Side-chain swaps in a minibinder for a Nodosilinea resolvase

The target is a resolvase from Nodosilinea sp. LEGE 07088, possibly just one domain of it: MGATAEDAMPLLSVEAVQKYLNRSRASVYRYANTDPDLLNPPYDSTKLNPEVRRDKDDPLEFRPQEVRRFAEEVLGLHPTIQIQPPEETLTHDLMRQMLQELRAIRELLEGREME

The starting design is a 94-residue helical minibinder: DKDKKDEEEKKYLKEILSLLEEIEKLLDKLDKKGRYSGEIKAMIKKLKKIIRMAEELKNGDIDPDEISDDLKKLLKKIKKFHKIIKEFFKKEKR

In silico complex, binder last:
């Protein structure tokens, strides 16, 4: 009849969000919609929005449905299809592209140094 | 293990730095020939900034979740530098 089971679930701590997203603690704080001058900033769909706090010293907590929304909509995480293996491929591919660029620069400059 | 992944990434960054330093030496040689001295000096300044960025990535405490963004930024700077060099020497052939 009304609310989904996720609406009734307990709030998630930063540590629980780390496990859910498979991300570092620093990343979770970077995602979080917080502001040093506003205790509870307005909703921002590009960020991970915490629950309203009464005091700055209260811990950040998140609704499970908000964590899921952020994972799917902002991070692009898709729990049903994960065929492609490696994250190492992205960083290694970037560094291989850098090497390719630098080798081309070296070849160009070697040609000009020879005159 | 995090330490093993860091070592492989540092190995790549070491190779990138070696090439950047070779390119710096080649630019220094071209600068000493005197044909292009103003433009080559500007290229050397840009290259030194790229070298500093690569050194910071190799030696720094980089957040593992952010290293790919830092690498994208470094690659963009390298591609822009490559374009500058190609366009400069394309004009010199004409």
């Amino acid at each position: 009849m009304g609310a989904t089971a996720e609406d009734a679930m307990p709030l998630l701590s930063v540590e629980a969000v780390q496990k859910y997203l498979n991300r570092s603690r620093a990343s979770v704080y970077r995602y979080a919609n917080t502001d040093p001058d506003l205790l509870n900033p307005p909703y921002d769909s590009t960020k991970l929005n915490p629950e309203v706090r009464r005091d700055k010293d209260d811990p950040l907590e998140f609704r499970p449905q908000e964590v899921r929304r952020f994972a799917e909509e902002v991070l692009g995480l898709h729990p049903t299809i994960q065929i492609q293996p490696p994250e190492e491929t992205l960083t290694h591919d970037l560094m291989r592209q850098m090497l390719q660029e630098l080798r081309a620069i070296r070849e160009l400059l070697e040609g000009r140094e020879m005159e | 293990d995090k330490d093993k992944k860091d070592e492989e990434e540092k190995k790549y960054l070491k190779e990138i730095l070696s090439l950047l330093e070779e390119i710096e030496k080649l630019l220094d040689k071209l600068d000493k020939k005197g044909r292009y001295s103003g433009e080559i000096k500007a290229m050397i300044k840009k290259l030194k900034k790229i070298i500093r960025m690569a050194e910071e990535l190799k030696n720094g405490d980089i957040d593992p979740d952010e290293i790919s963004d830092d690498l994208k930024k470094l690659l963009k700077k390298i591609k822009k530098f490559h374009k500058i060099i190609k366009e400069f020497f394309k004009k010199e052939k004409r």

Binder helices 1 and 3 lie along the target helix spanning Leu90 to Glu113. Their nonpolar side chains cover target Met95, Met98, Leu99, Leu102, Ile105 and Leu109, with polar contacts along the edges. Every structure and binding effect described here is computed, not measured.

Each candidate alters the best design so far, called the reference. Swapped residues always belong to the binder.

Problem 1. What does Asp1→Ser/Lys5→Ser/Lys79→Arg do to the starting design?

Solution. The predicted effect is positive, and this becomes the reference. Positions 1 and 5 have no lasting target contact before or after. On helix 3, Arg79 keeps lysine's hydrogen bond to target Gln97 and adds a salt bridge to Glu101. Its broad guanidinium group plausibly helps, though no swap is tested alone.

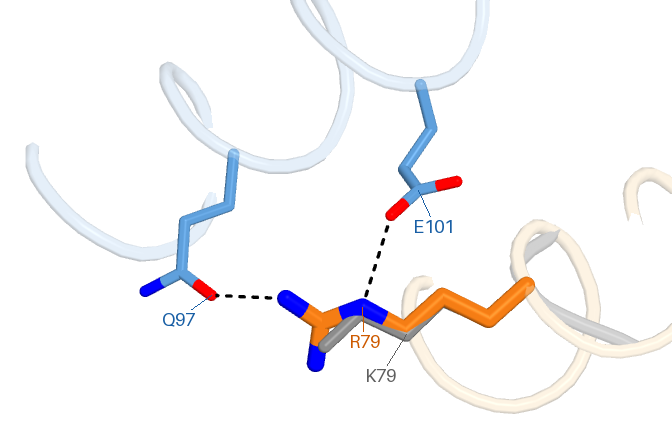
Lys79→Arg beside target Gln97 and Glu101, with the old side chain gray, the new one orange and target residues blue. These views use one predicted model apiece and draw its polar contacts as dashes; a bond that most other predictions lack is treated as absent in the text.

Problem 2. How does Ser68→Tyr/Leu75→His fare?

Solution. The modelled interaction is about unchanged, so the reference stays. Tyr68 rests against target Leu90, Thr91 and Leu94, where serine made only glancing contact, and His75 adds Leu94 to leucine's partners. Binder Leu13 loses target Met95, however, and other contacts slip, perhaps cancelling the gains.

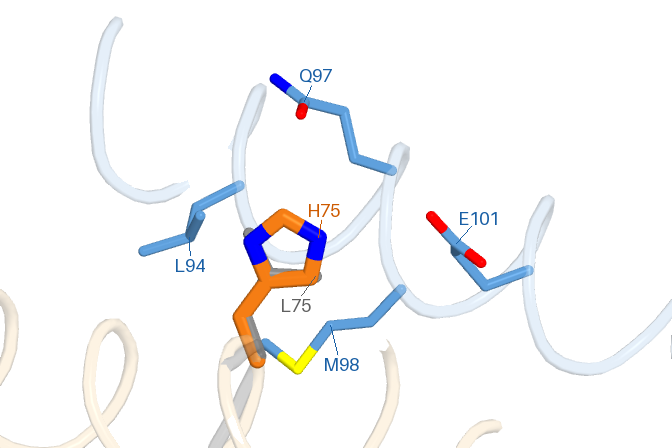
Leu75→His with target Leu94, Gln97, Met98 and Glu101.

Problem 3. What follows from Lys72→Tyr/Leu74→Val?

Solution. The pair is predicted to be tolerated, without displacing the reference. Tyr72 meets target Leu94 as lysine did, and the smaller Val74 still reaches Met98. These helix 3 sites seem to allow some variation in shape.

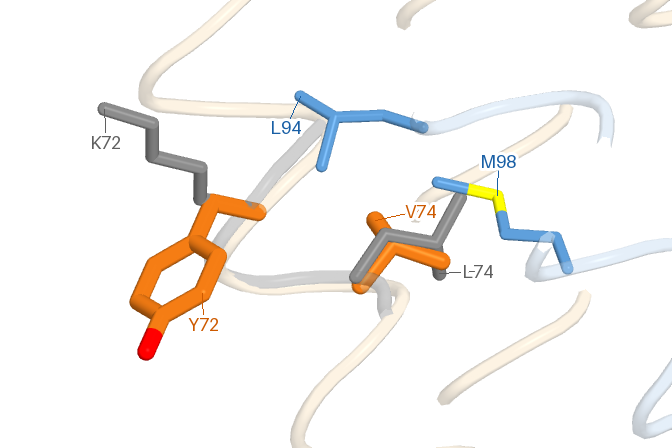
Lys72→Tyr/Leu74→Val with target Leu94 and Met98.

Problem 4. Does Glu22→Tyr/His82→Asn change anything?

Solution. The predicted effect is neutral, and the reference holds. On helix 1, Tyr22 trades the salt bridge with target Arg106 for packing against it and a hydrogen bond to Glu110. Asn82 preserves histidine's hydrogen bond to target Glu101 and its contact with Ile105, suggesting that either donor serves.

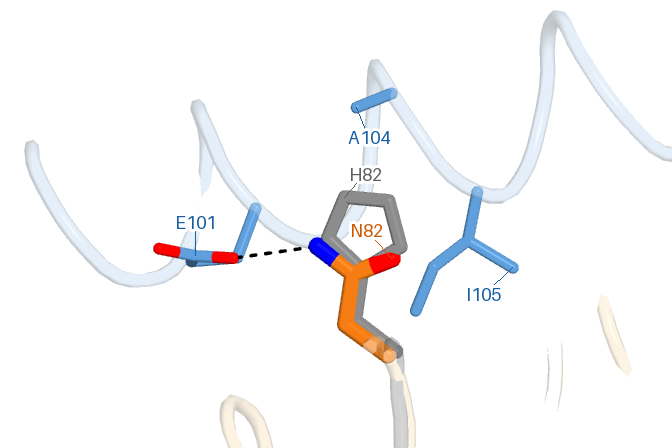
His82→Asn with target Glu101, Ala104 and Ile105.

Problem 5. What about Glu66→Ile/Ile78→Leu?

Solution. Predicted binding stays level, and neither swap is kept. Position 66 makes no stable target contact either way. Leu78 loses isoleucine's contact with target Glu101 but still covers Met98 and Leu102, as expected of a similar hydrophobic residue.

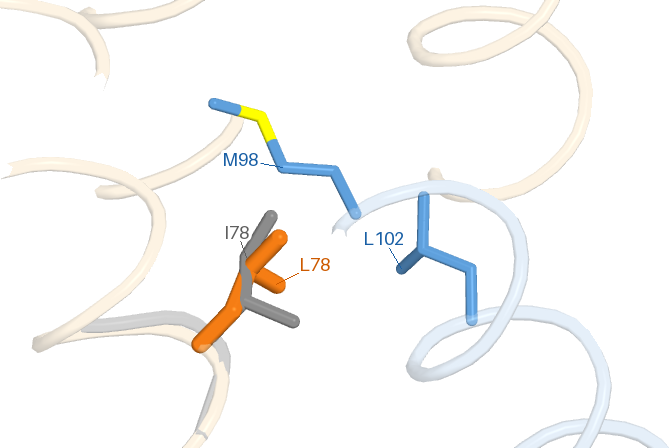
Ile78→Leu with target Met98 and Leu102.

Problem 6. How does the model respond to Asp65→Gly/Phe81→Met?

Solution. The pair is predicted to be tolerated, and the reference remains. Position 65 stays off the interface. Met81 gives up the ring's contact with target Ile105, which may be dispensable because binder Ile23 and His82 also cover that residue.

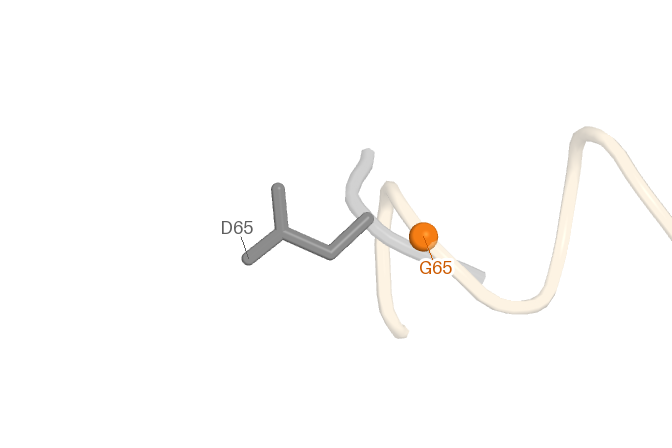
Asp65→Gly, with no target residue near enough to draw.

Problem 7. What comes of Glu9→Arg/Leu75→Phe?

Solution. The modelled interaction is neither stronger nor weaker, so both swaps are dropped. Arg9 keeps target Met95 but loses Thr91. Phe75 gains target Leu94 while binder Leu71 loses it, and binder Arg79 no longer bonds to target Gln97. The extra bulk seems merely to redistribute contacts.

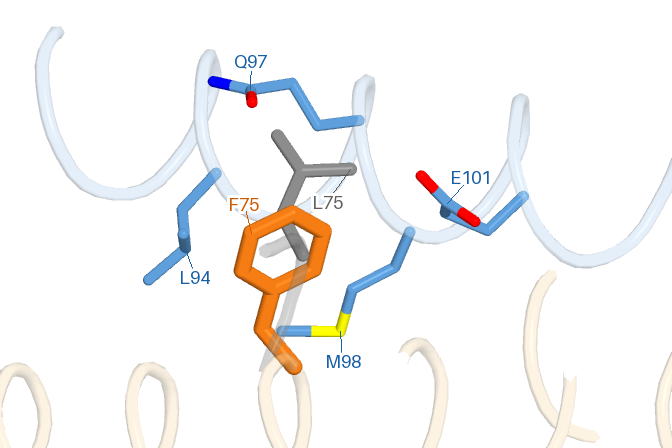
Leu75→Phe with target Leu94, Gln97, Met98 and Glu101.

Problem 8. What is the effect of Glu8→Leu/Lys86→Ala?

Solution. The pair is predicted to boost binding and becomes the reference. Leu8 lies against target His92, as glutamate did. Lys86 touched target Leu108, whereas Ala86 meets Leu38 and Pro42 in a target loop. Binder Arg79 and His82 now reach that loop too, at Tyr43 and Pro42, although Arg79 loses its salt bridge. A small side chain may let the loop approach, but Leu8 could also contribute.

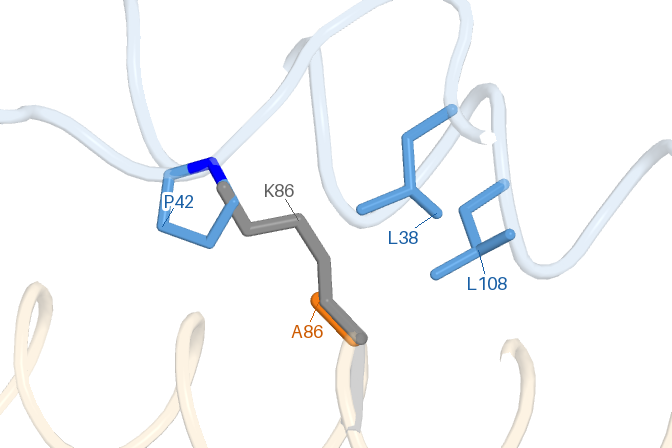
Lys86→Ala with target Leu38, Pro42 and Leu108.

Problem 9. How does Ser68→Ala/Ile78→Lys/His82→Phe compare?

Solution. The predicted effect is strongly negative, and the candidate is discarded. The binder cannot be placed reliably, so explanations rest on the old contacts. Lys78 would bring a charge against target Met98 and Leu102, Phe82 cannot donate a hydrogen bond to Glu101, and Ala68 shortens the side chain beside Leu90. Burying a charge is a likely cause, though unproven.

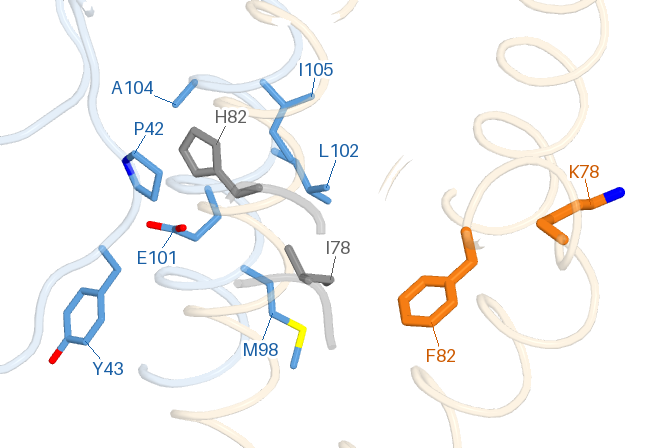
Ile78→Lys/His82→Phe laid onto the reference pose, near target Pro42, Met98, Glu101, Leu102 and Ile105.

Problem 10. What happens with Glu22→Ala/Tyr36→His/Arg79→Met?

Solution. The modelled interaction gets weaker, so the reference stands. Ala22 forfeits the salt bridge to target Arg106, and His36, in a binder loop, loses a faint contact with Arg112. Met79 still touches target Tyr43 and Glu101 but cannot keep the hydrogen bond to Gln97. Unlike in candidate 4, nothing at position 22 replaces the lost bridge, which may matter.

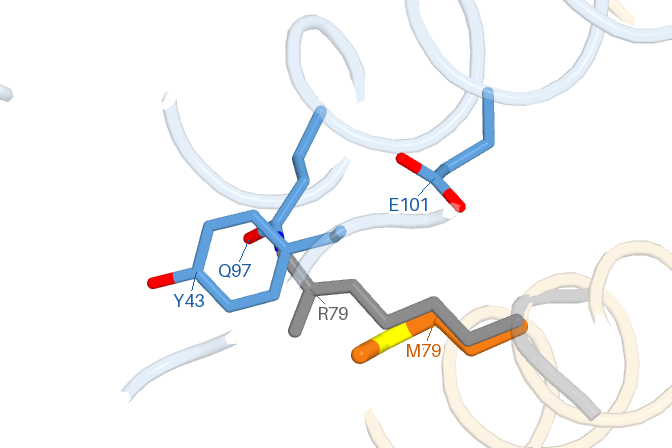
Arg79→Met with target Tyr43, Gln97 and Glu101.

Problem 11. Where does Leu19→Tyr/Leu75→Phe lead?

Solution. It is predicted to diminish binding and is set aside. Tyr19 adds target Leu99 and a hydrogen bond to Arg103, while Phe75 adds Tyr43 and Leu94. Yet binder Glu15 loses its salt bridge to that same arginine. Phe75 appeared in the neutral candidate 7, so suspicion falls on Tyr19, although the reference has since changed.

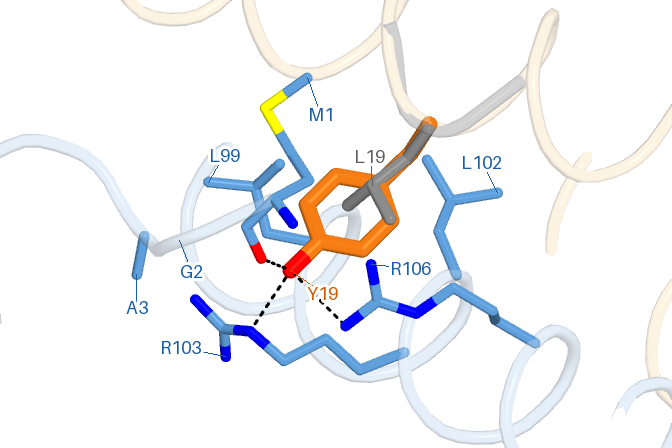
Leu19→Tyr with target Leu99, Leu102, Arg103 and Arg106.

Problem 12. What does Lys14→Thr/Glu87→Arg/Phe89→Val do?

Solution. The combination is predicted to be damaging and is not kept. Positions 14 and 87 remain clear of the target. Phe89, late in helix 3, covered target Leu108, Leu109 and Arg112, with a backbone hydrogen bond to the last. Valine only touches Arg112, so lost hydrophobic cover is the likeliest explanation.

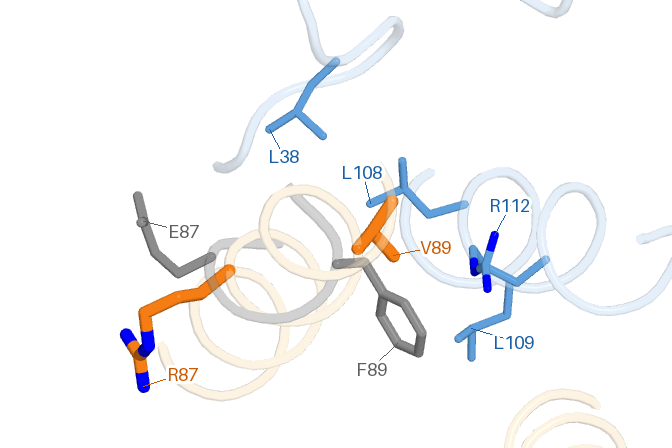
Glu87→Arg/Phe89→Val with target Leu38, Leu108, Leu109 and Arg112.

Problem 13. How does Glu15→Gln/Ile40→Val turn out?

Solution. The predicted effect is negative, leaving the reference in place. Position 40, in helix 2, has no lasting target contact. Glu15 lay against target Ala3 and Leu99 and formed a salt bridge with Arg103, whereas neutral Gln15 only grazes Leu99. The charge probably matters here.

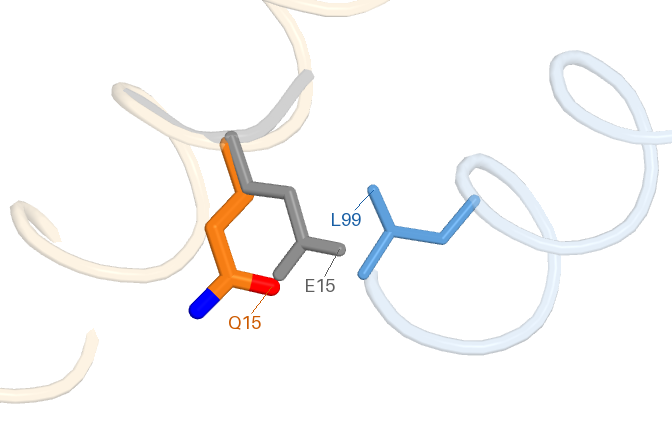
Glu15→Gln beside target Leu99.

Problem 14. What results from Ser5→Arg/Leu20→Gly/Arg79→Tyr?

Solution. The modelled interaction weakens, and the reference is retained. Arg5 reaches target Glu88 instead of brushing His92, and Tyr79 keeps arginine's partners. Gly20 loses leucine's contact with target Leu102. Glycine also tends to destabilize helices, making it a plausible cause, though not an isolated one.

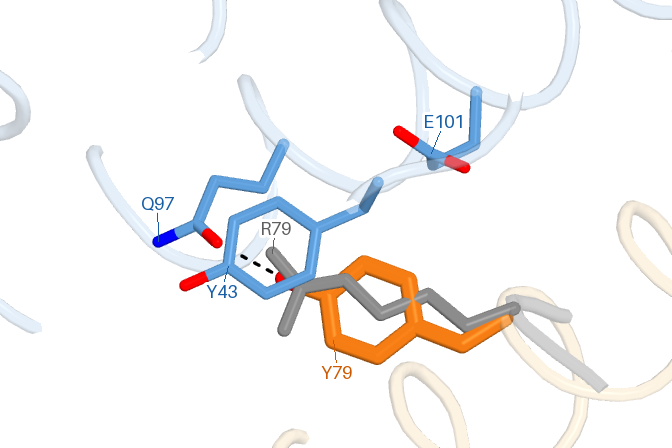
Arg79→Tyr with target Tyr43, Gln97 and Glu101.

Problem 15. And Lys29→Glu/Phe89→Gly?

Solution. This pair is predicted to diminish binding and goes no further. Glu29 loses lysine's contact with target Glu113, which now shares its charge. Gly89 abandons target Leu108, Leu109 and Arg112. Together with candidate 12, this suggests that position 89 needs bulk.

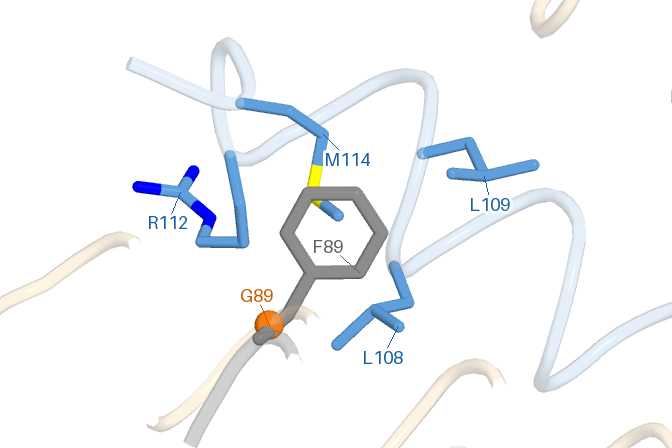
Phe89→Gly with target Leu108, Leu109, Arg112 and Met114.

Problem 16. What should we expect of Glu15→Asp/Arg79→Tyr?

Solution. The pair is predicted to be damaging, so the reference continues. Asp15 keeps the charge but loses the salt bridge to target Arg103 and scarcely meets Leu99, suggesting that length matters too. Tyr79 again preserves arginine's contacts, but having appeared only in weaker candidates, it may share the responsibility.

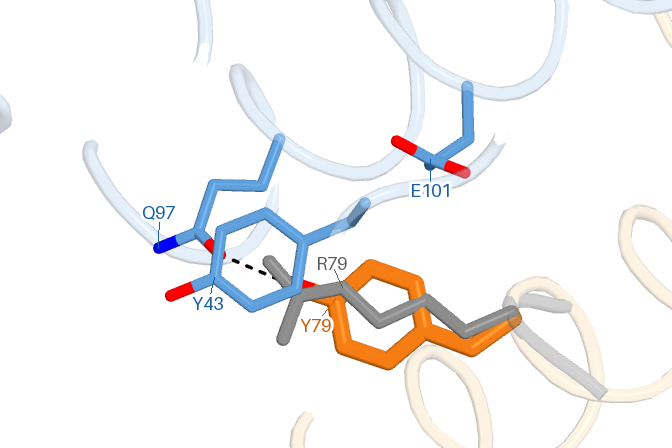
Arg79→Tyr with target Tyr43, Gln97 and Glu101.

Problem 17. How does Glu9→Ser/Ser68→Gln fare?

Solution. The pair is predicted to be advantageous and becomes the reference. Ser9 exchanges glutamate's contact with target Met95 for a hydrogen bond to His92. The longer Gln68 keeps target Leu90 and adds a hydrogen bond to Thr91. Either or both may help secure the start of the target helix.

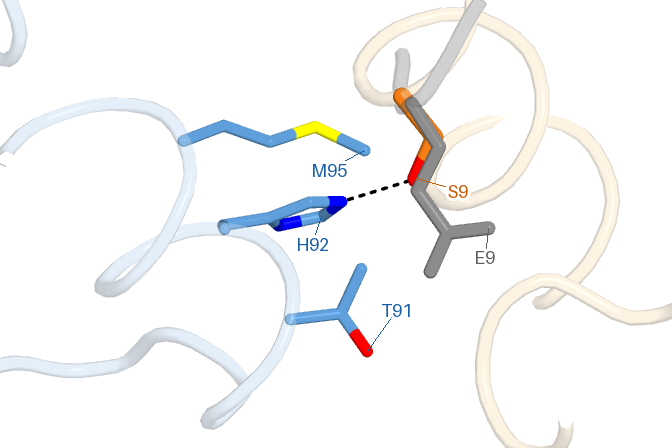
Glu9→Ser with target Thr91, His92 and Met95.

The best design is candidate 17, which combines Asp1→Ser/Lys5→Ser/Glu8→Leu/Glu9→Ser/Ser68→Gln/Lys79→Arg/Lys86→Ala: SKDKSDELSKKYLKEILSLLEEIEKLLDKLDKKGRYSGEIKAMIKKLKKIIRMAEELKNGDIDPDEIQDDLKKLLKKIRKFHKIIAEFFKKEKR

Its modelled interaction is far stronger than the starting design's, and its interface is confidently predicted.

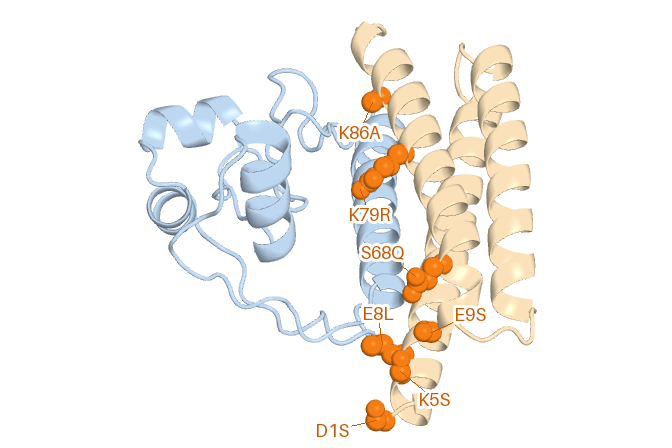
The final complex, with the target pale blue, the binder pale orange and side chains that differ from the start as orange spheres.

The predictions favor a continuous hydrophobic face against the target helix from Met95 to Leu109. Binder Tyr12, Ile16, Leu19, Leu20, Ile23, Leu26, Leu71 and Ile78 supply much of it, and a large nonpolar residue at 89 covers target Leu108 and Leu109. Binder positions 72, 74, 75 and 81 appear more forgiving.

Along the edges, they favor glutamate at binder position 15 for target Arg103, a side chain at 22 that engages Arg106, arginine at 79 near Gln97 and Glu101, and a hydrogen-bond donor at 82 for Glu101. Leu8, Ser9 and Gln68 suit the start of the target helix, while a small residue at 86 suits the loop around target Pro42.

Since the swaps come in groups, these assignments are inferences. The predictions argue against a charge at binder position 78, shrinking 20 or 89, shortening or neutralizing Glu15, and adding bulk that gains contacts at the cost of existing ones.